# Side-chain replacements in a nanobody against a transcriptional regulator

The target is a transcriptional regulator, or possibly one domain of it: MPSTELPQQLTARRIDRPVPLRERVYQAMQELIISRQLAPGQHLVESELAEMLGVSRQPIREALQLLNSEGWVDLRPGYGAFVHAPTEAEVDQLLVVRAALESESARLAALHAEPEGVAALRKICQQGETAVEADDIDAMVAANAELHRRVTELSGNQVLLDFVAQVDRRVRWYYTPIARHRGSQSWQEHARLIDAIENKDAELAARIMREHTERTRQSYLEQREDNPEPEVRPAQVRSRRRRSAPRV

The starting nanobody, numbered sequentially along its chain: QVQLVETGGGLVQPGGSLRLSCAASGFTLNFGAVGWARQVPGKGLEWVSYIIGDIPFYYQDSVKGRFTISRDNAKSTVYLQMNSLKPEDTAVYYCATFNPGSSLSFDGFSWGQGTQVTVSS

Predicted structure:
Amino acid sequence: MPSTELPQQLTARRIDRPVPLRERVYQAMQELIISRQLAPGQHLVESELAEMLGVSRQPIREALQLLNSEGWVDLRPGYGAFVHAPTEAEVDQLLVVRAALESESARLAALHAEPEGVAALRKICQQGETAVEADDIDAMVAANAELHRRVTELSGNQVLLDFVAQVDRRVRWYYTPIARHRGSQSWQEHARLIDAIENKDAELAARIMREHTERTRQSYLEQREDNPEPEVRPAQVRSRRRRSAPRV
Amino acid sequence: QVQLVETGGGLVQPGGSLRLSCAASGFTLNFGAVGWARQVPGKGLEWVSYIIGDIPFYYQDSVKGRFTISRDNAKSTVYLQMNSLKPEDTAVYYCATFNPGSSLSFDGFSWGQGTQVTVSS
Repeated sequence: MPSTELPQQLTARRIDRPVPLRERVYQAMQELIISRQLAPGQHLVESELAEMLGVSRQPIREALQLLNSEGWVDLRPGYGAFVHAPTEAEVDQLLVVRAALESESARLAALHAEPEGVAALRKICQQGETAVEADDIDAMVAANAELHRRVTELSGNQVLLDFVAQVDRRVRWYYTPIARHRGSQSWQEHARLIDAIENKDAELAARIMREHTERTRQSYLEQREDNPEPEVRPAQVRSRRRRSAPRV
Repeated sequence: QVQLVETGGGLVQPGGSLRLSCAASGFTLNFGAVGWARQVPGKGLEWVSYIIGDIPFYYQDSVKGRFTISRDNAKSTVYLQMNSLKPEDTAVYYCATFNPGSSLSFDGFSWGQGTQVTVSS
């Protein structure tokens, strides 16, 4: 006798909402800033951005206002919009906050993580170790970011996850031109962190994470002193053509 | 010197599929803007699709629903999945990325050497 059960797609059906154009434009512009394709101090010309993104000027203006309110862009009355150029003091202050937030993420993860969550962390750690063995820097960076994000997810605190996500975007922004660090020693520290989380040792997990992120902060500061960020070139306004497929 | 390398082109019958890949030498494609353009015989270069971060931002009308742009950050690679290919899709396909700190004009992009896609019976 066949059993009639409601298909899983029908029981989980929800109407997905498309991302509004202004949100897509904002996210695209933020990513261009983080990746330094829009460089610190660069003049942001609304018509050029509108042409590049294939949108009108209004969603660009809306995105620039939001980016300014969040500190990605400086609006200078009479002169326009510019990509914010963070100072060394701003970077150091953020990395201190990062260490505090991620330490708390680890503490709470140790209190709340279930065995499935711990298994997920170990899988990511193995991926990072494999990437180190293969000298695959892109995979190492991706695995590191995913491990830290997953630890904060396991904390069970959505507010903390939201703050850590914001800090992480700025950390990527600061590190993009100088990203090189730490190798296999970092992954040994991650493995010890995961052991502390599995054992429900909240104070040890917090201490391991704090020391881990503090060592990363000190290495960033040392590398920046040895490799100063290049001087940002001012944007030039020359000719504005409609952007089309590049000509060969 | 930035070099972009396209792979995955070839000869395919109408209705077939190909997957193009774009990888970089000397930098990574993990973030920012990457796109695909094509040179159709007898026509100029035209944008096909581009992705900014993880957001597929543009598809030319003639390829919507058939082509999908995606990114694999672990491999620093951008893909163009081309399904339901038509003879009109025959072109040299180029990968392009916006150079960091450059102007937003045409000369602000780095281009690969291209990969030939031929759709023919």

All structures and binding effects described here are computed predictions, not measurements.

## 1. I55Y

Binder I55, in CDR2, rests against target Q27 and is replaced by the larger, aromatic tyrosine. Per the model, binding moves neither up nor down appreciably, so the starting design remains the parent sequence. The pose shifts, and Y55 finds no lasting partner, which suggests the added bulk goes unused.

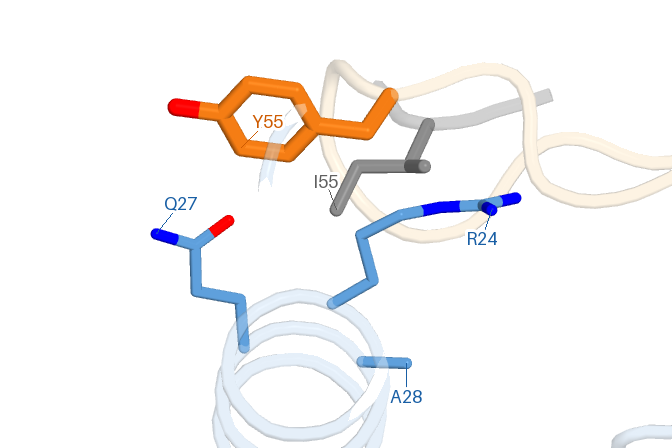
I55Y near target R24, Q27 and A28, with the old side chain gray, the new one orange and target residues blue. Here and below, any dashes link polar atoms that lie close in one sampled model; some don't hold up in repeat predictions, and the text doesn't count them.

## 2. F57P

Binder F57, in CDR2, lies against target R24, V25, A28 and L53, and its backbone hydrogen-bonds to R24. With proline here, the prediction is greatly enhanced binding, and this mutant becomes the parent sequence.

P57 itself makes no persistent contact. The pose shifts, bringing binder I55 onto target A28 and binder F109 onto target M52. Packing on target D138 and R172 is lost, as is the hydrogen bond from binder A33 to target Q37. Proline restricts the backbone, so it may favor a better-seated loop; its own contacts do not explain the gain.

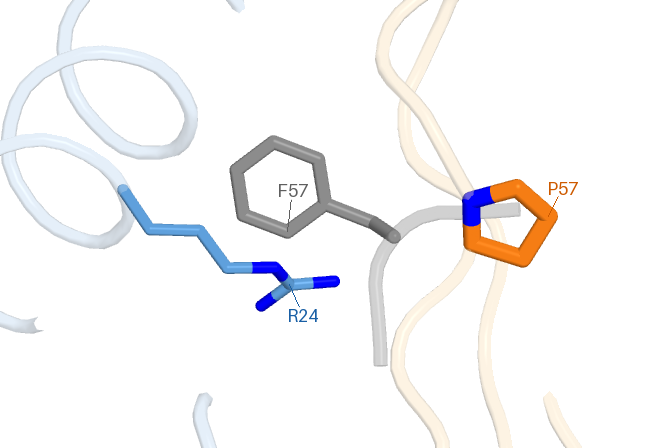
F57P near target R24, with the old binder overlaid on the new pose.

## 3. P56I/P57I

Neither of these CDR2 prolines holds a steady contact in the parent sequence. The predicted consequence of replacing both with isoleucine is greatly weakened binding, and the mutant is dropped. The model cannot place it reliably on the target. The prolines may shape the loop, so that they matter even without touching anything.

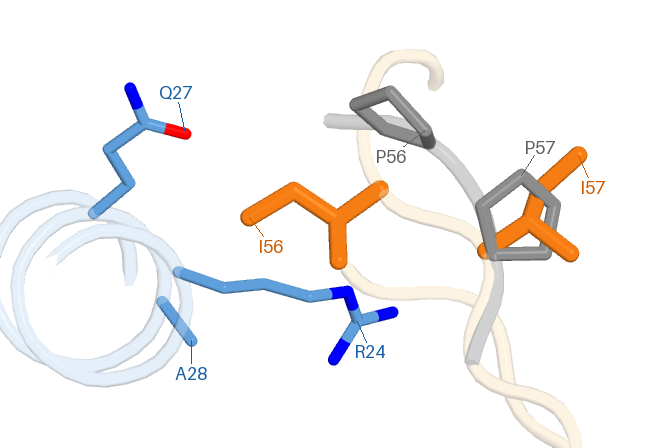
P56I/P57I near target R24, Q27 and A28, overlaid on the parent pose.

## 4. P100L

Binder P100, in CDR3, sits against target Q37. The leucine mutant is predicted to bind far less strongly, so the proline stays. No dependable binding pose emerges. Leucine is bulkier and frees the backbone, and either change could disturb the neighboring stretch of CDR3 that hydrogen-bonds to the target.

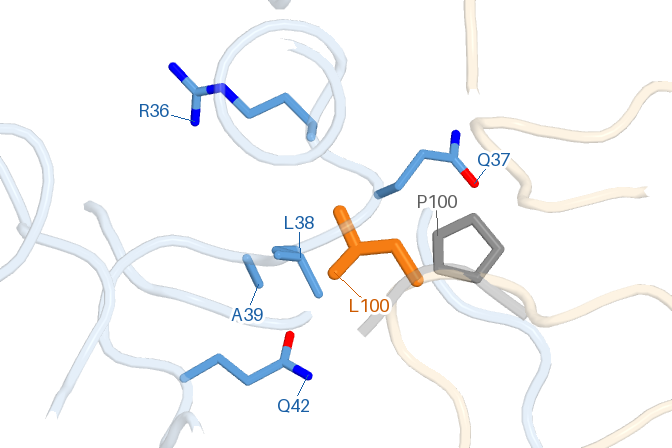
P100L near target R36, Q37, L38, A39 and Q42, overlaid on the parent pose.

## 5. Y50I/Y58L/F106L

Three aromatic residues become aliphatic. In CDR2, Y50 packs against target L53 and hydrogen-bonds to its backbone, while Y58 touches target R24; in CDR3, F106 touches target E51. This mutant is expected to bind less avidly than the parent sequence, and it is set aside.

The nanobody docks differently. I50 grazes target V97, and L58 meets target E104. L106 lies against target G71, H84 and R170 and forms a backbone hydrogen bond with E70. Losing the rings together may leave too little surface to hold the original site.

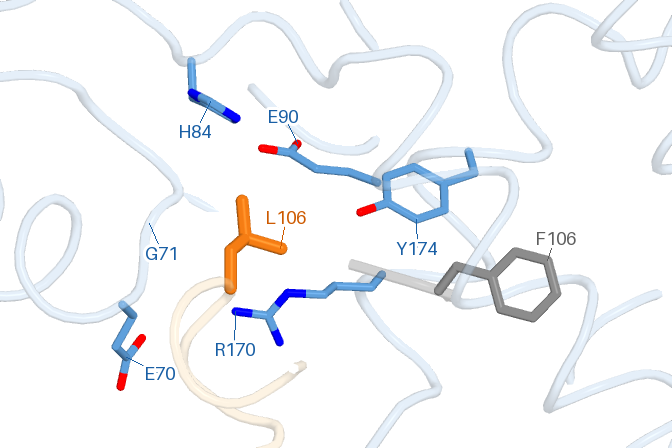
F106L near target E70, G71, H84, E90, R170 and Y174, with the old binder overlaid on the new pose.

## 6. S102D/L104N/F106N

In CDR3, the backbone of S102 hydrogen-bonds to target Q42, L104 nestles among target L38, L44, E48, L49 and M52, and F106 touches target E51. Per the model, these polar replacements move binding sharply downward, and none is kept. The mutant's position on the target is uncertain. Asparagine seems ill suited to the largely nonpolar surroundings of L104, though the three effects cannot be separated.

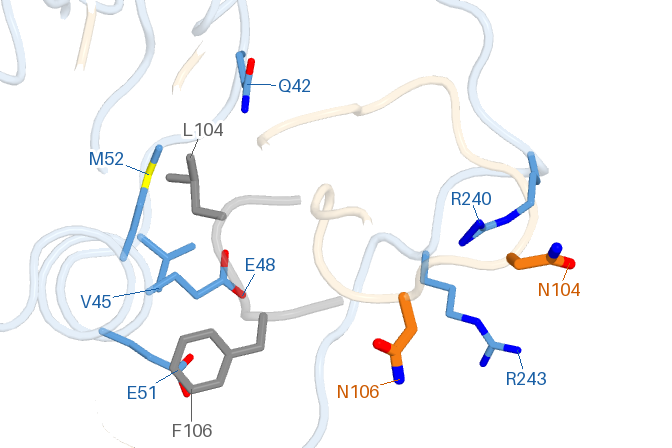
L104N/F106N near target Q42, V45, E48, E51, M52, R240 and R243, overlaid on the parent pose.

## 7. Y50L/G53A/S102P

Binder Y50 contacts target L53, binder G53 in CDR2 only brushes target E31, and binder S102 bonds through its backbone to target Q42. The prediction for this mutant is greatly reduced binding, so the parent sequence stands. No convincing complex forms in the model. Proline lacks a backbone NH and could disrupt the bond to Q42, but the lost ring or the added methyl could also be responsible.

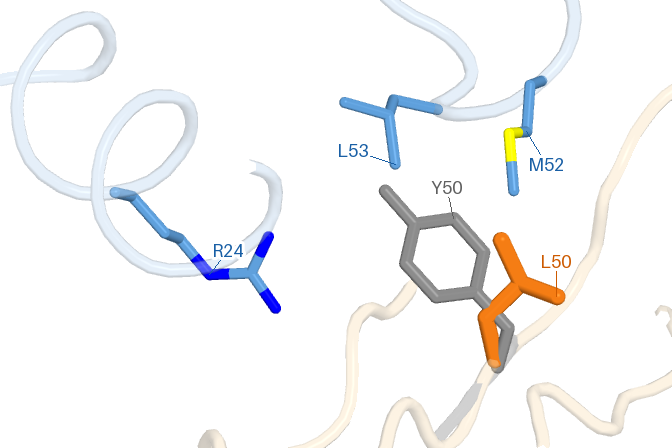
Y50L near target R24, M52 and L53, overlaid on the parent pose.

## 8. P57D/S102E

Acidic residues replace binder P57, which has no steady partner, and binder S102, which bonds to target Q42. The expected consequence is greatly weakened binding, and both are discarded. The pose is poorly defined. Losing the proline may loosen CDR2, and negative charge may be unwelcome at a site containing target E31, E48 and E51.

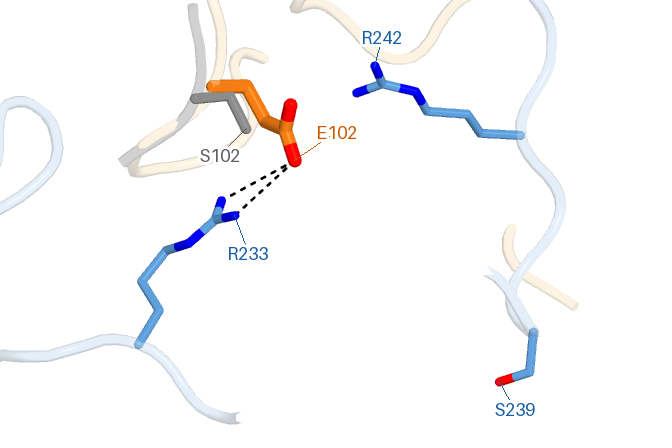
S102E with target R233, S239 and R242.

## 9. G53K

Binder G53, in glancing contact with target E31, gains a long, positive side chain. The G53K mutant is predicted to bind less strongly and is not carried forward.

K53 packs against target E31 and D138 and forms a salt bridge with E31. The pose shifts, and binder S103 gains a hydrogen bond to target E48. These attractive contacts do not account for the loss. Perhaps the loop needs the backbone freedom of glycine.

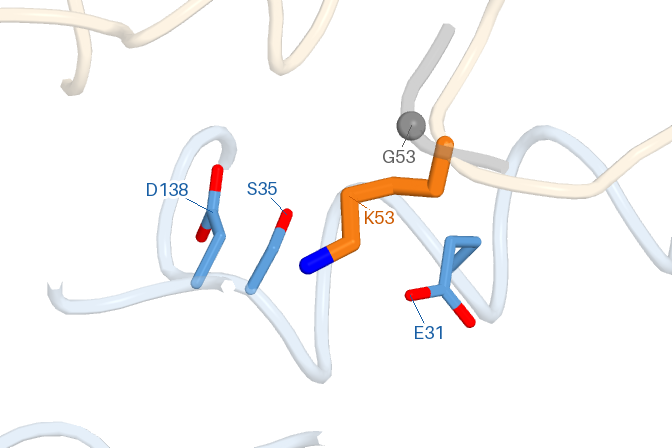
G53K near target E31, S35 and D138.

## 10. Y58F/F98L

Binder Y58 touches target R24, while F98, in CDR3, lies against target Q37, L38 and M52. With both replacements, the nanobody is expected to bind more avidly, and this mutant becomes the parent sequence.

In a shifted pose, F58 covers target R24, V25, A28 and L53, the patch binder F57 originally occupied. L98 keeps only Q37. Binder I52 gains packing on target A28, and I55 and P56 on target R24, while Y50 loses its packing on target L53 and P100 on target Q37. Removing the hydroxyl plausibly lets the ring settle into a nonpolar patch, although F98L may share the credit.

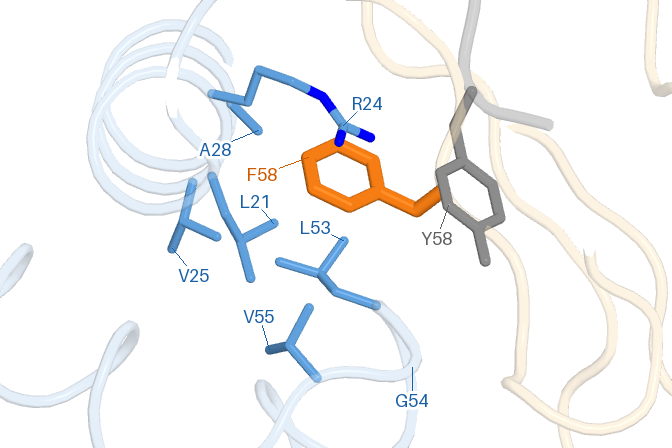
Y58F near target L21, R24, V25, A28, L53, G54 and V55.

## 11. G32H/Y50F/S102R

Binder G32, in CDR1, skims target L32 and Q37. Binder Y50 now rests on target M52, and S102 still bonds to target Q42. Per the model, binding moves upward, and all three replacements enter the parent sequence.

H32 packs against target Q37, and the backbone of neighboring F31 gains a hydrogen bond to it. F50 and R102 preserve their predecessors' contacts. Closer engagement of Q37 is a reasonable explanation, but no replacement is tested alone.

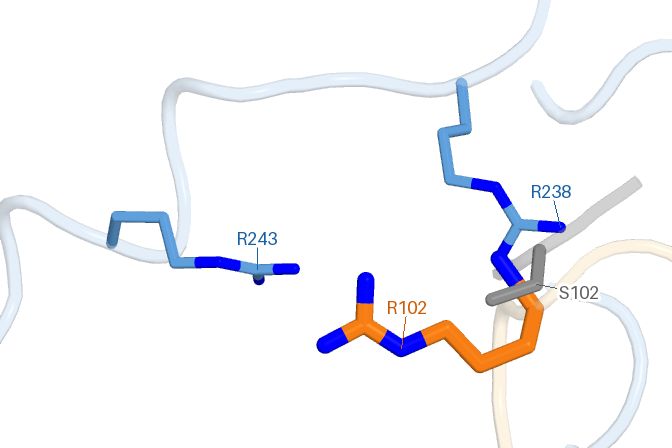
S102R with target R238 and R243.

## 12. L98P

Binder L98 leans on target Q37. The prediction for proline here is essentially unchanged binding, so leucine stays.

P98 still packs on Q37 and adds a backbone hydrogen bond to it. Binder T97 also bonds to Q37, and binder T28 to target D138. However, binder F31 and G101 lose their bonds to Q37, and F109 leaves target M52. Gains and losses appear to cancel.

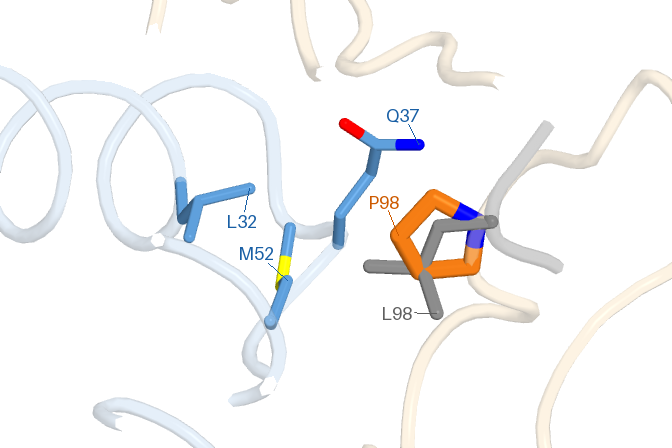
L98P near target L32, Q37 and M52.

## 13. I52Y/G101S/S105K

Binder I52, in CDR2, fits against target A28, E31 and L32. In CDR3, G101 shares a backbone hydrogen bond with target Q37, and S105 barely reaches target E48. The predicted consequence of this mutant is greatly weakened binding, and it is rejected.

Y52 touches target E31 and L32 and bonds to the E31 backbone, but loses A28. S101 merely grazes target Q37, A39 and Q42, while K105 packs on target E48. The lost backbone bond and a poorer fit at position 52 are both plausible causes.

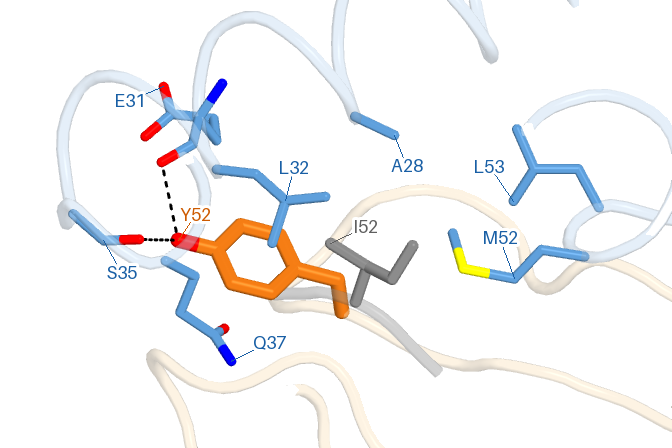
I52Y near target A28, E31, L32, S35, Q37, M52 and L53.

## 14. Y59Q

Binder Y59, in CDR2, lightly touches target L53 and G54. The glutamine mutant is predicted to bind about as strongly, and the parent sequence is retained. Q59 makes the same faint contacts, suggesting that this position contributes little.

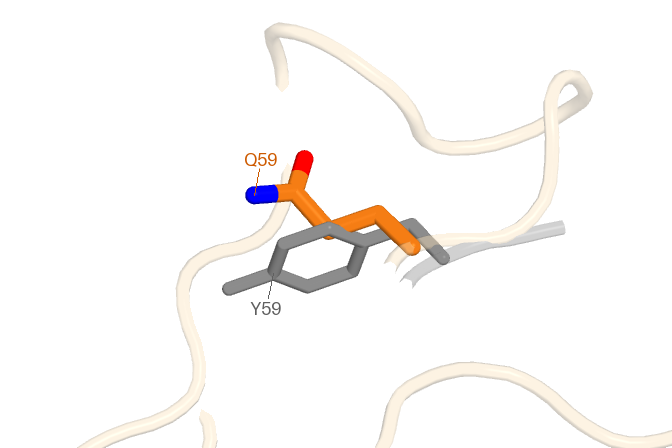
Y59Q, with no target residue close enough to draw.

## 15. S103R

Binder S103, in CDR3, brushes target Q42 and E48. With arginine here, the nanobody is expected to bind about as avidly as the parent sequence, which is kept. R103 forms a salt bridge with E48, but the cost of desolvating the charges and ordering a flexible side chain may offset it.

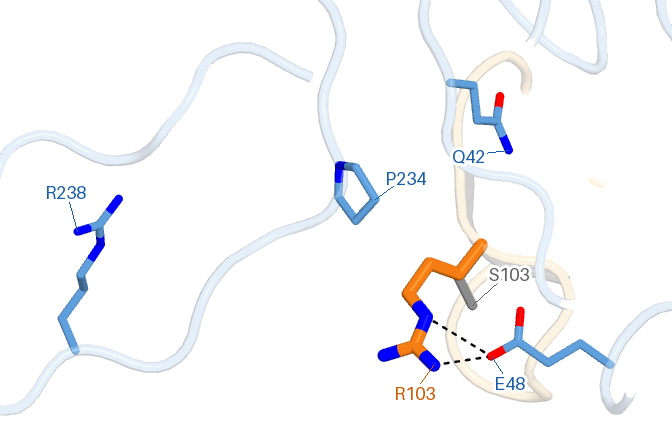
S103R near target Q42, E48, P234 and R238.

## 16. F50G/L98F

Binder F50 rests on target M52, and binder L98 on target Q37. Per the model, binding moves downward, so neither replacement is adopted.

G50 has no lasting contact, and binder I55 loses its packing on target R24. The restored F98 reaches target L32, Q37 and M52, but this apparently does not compensate for the missing ring at position 50.

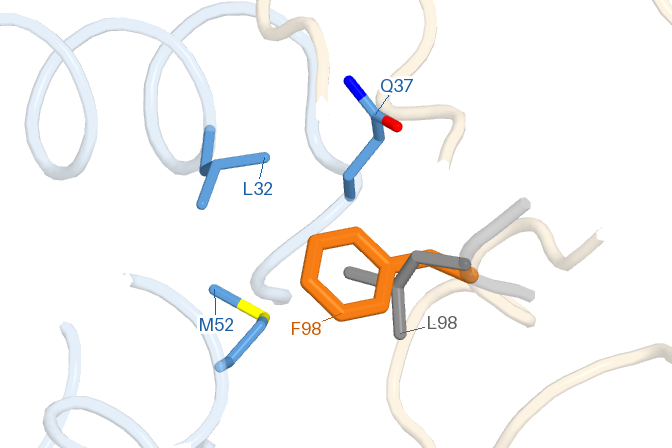
L98F near target L32, Q37 and M52.

## The final design and what the target favors

The best design is mutant 11, which differs from the start by G32H/Y50F/F57P/Y58F/F98L/S102R. It is predicted to bind far better than the starting nanobody, through a confidently modelled interface.

Its sequence: QVQLVETGGGLVQPGGSLRLSCAASGFTLNFHAVGWARQVPGKGLEWVSFIIGDIPPFYQDSVKGRFTISRDNAKSTVYLQMNSLKPEDTAVYYCATLNPGRSLSFDGFSWGQGTQVTVSS

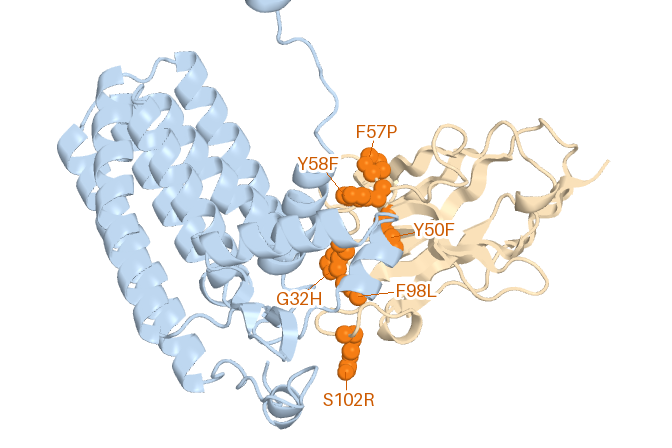
The final complex, with the target pale blue, the binder pale orange and side chains that differ from the start shown as orange spheres.

The predictions favor nonpolar side chains against the target's helices. Binder F58 covers target R24, V25, A28 and L53, with aliphatic I52 and I55 alongside. The aromatic W47, F50 and F109 gather on target M52, and binder L104 meets target L38 and L49. In CDR1, T28 and F31 extend the interface to the target surface around D138.

Polar recognition relies mostly on the binder's backbone. F31, A33 and G101 bond to target Q37, with H32 and L98 packed beside it. R102 bonds to target Q42, and P56 and P57 to target R24. The predictions therefore favor preserving loop shape, with prolines at binder positions 56, 57 and 100 and glycines at 53 and 101. Positions 55, 59, 98 and 103 tolerate some change.

The predictions argue against removing the ring at binder position 50, making 104 and 106 polar, or putting acids at 57 and 102, although those warnings come from combined replacements. New salt bridges to target E31 or E48 bring no predicted gain.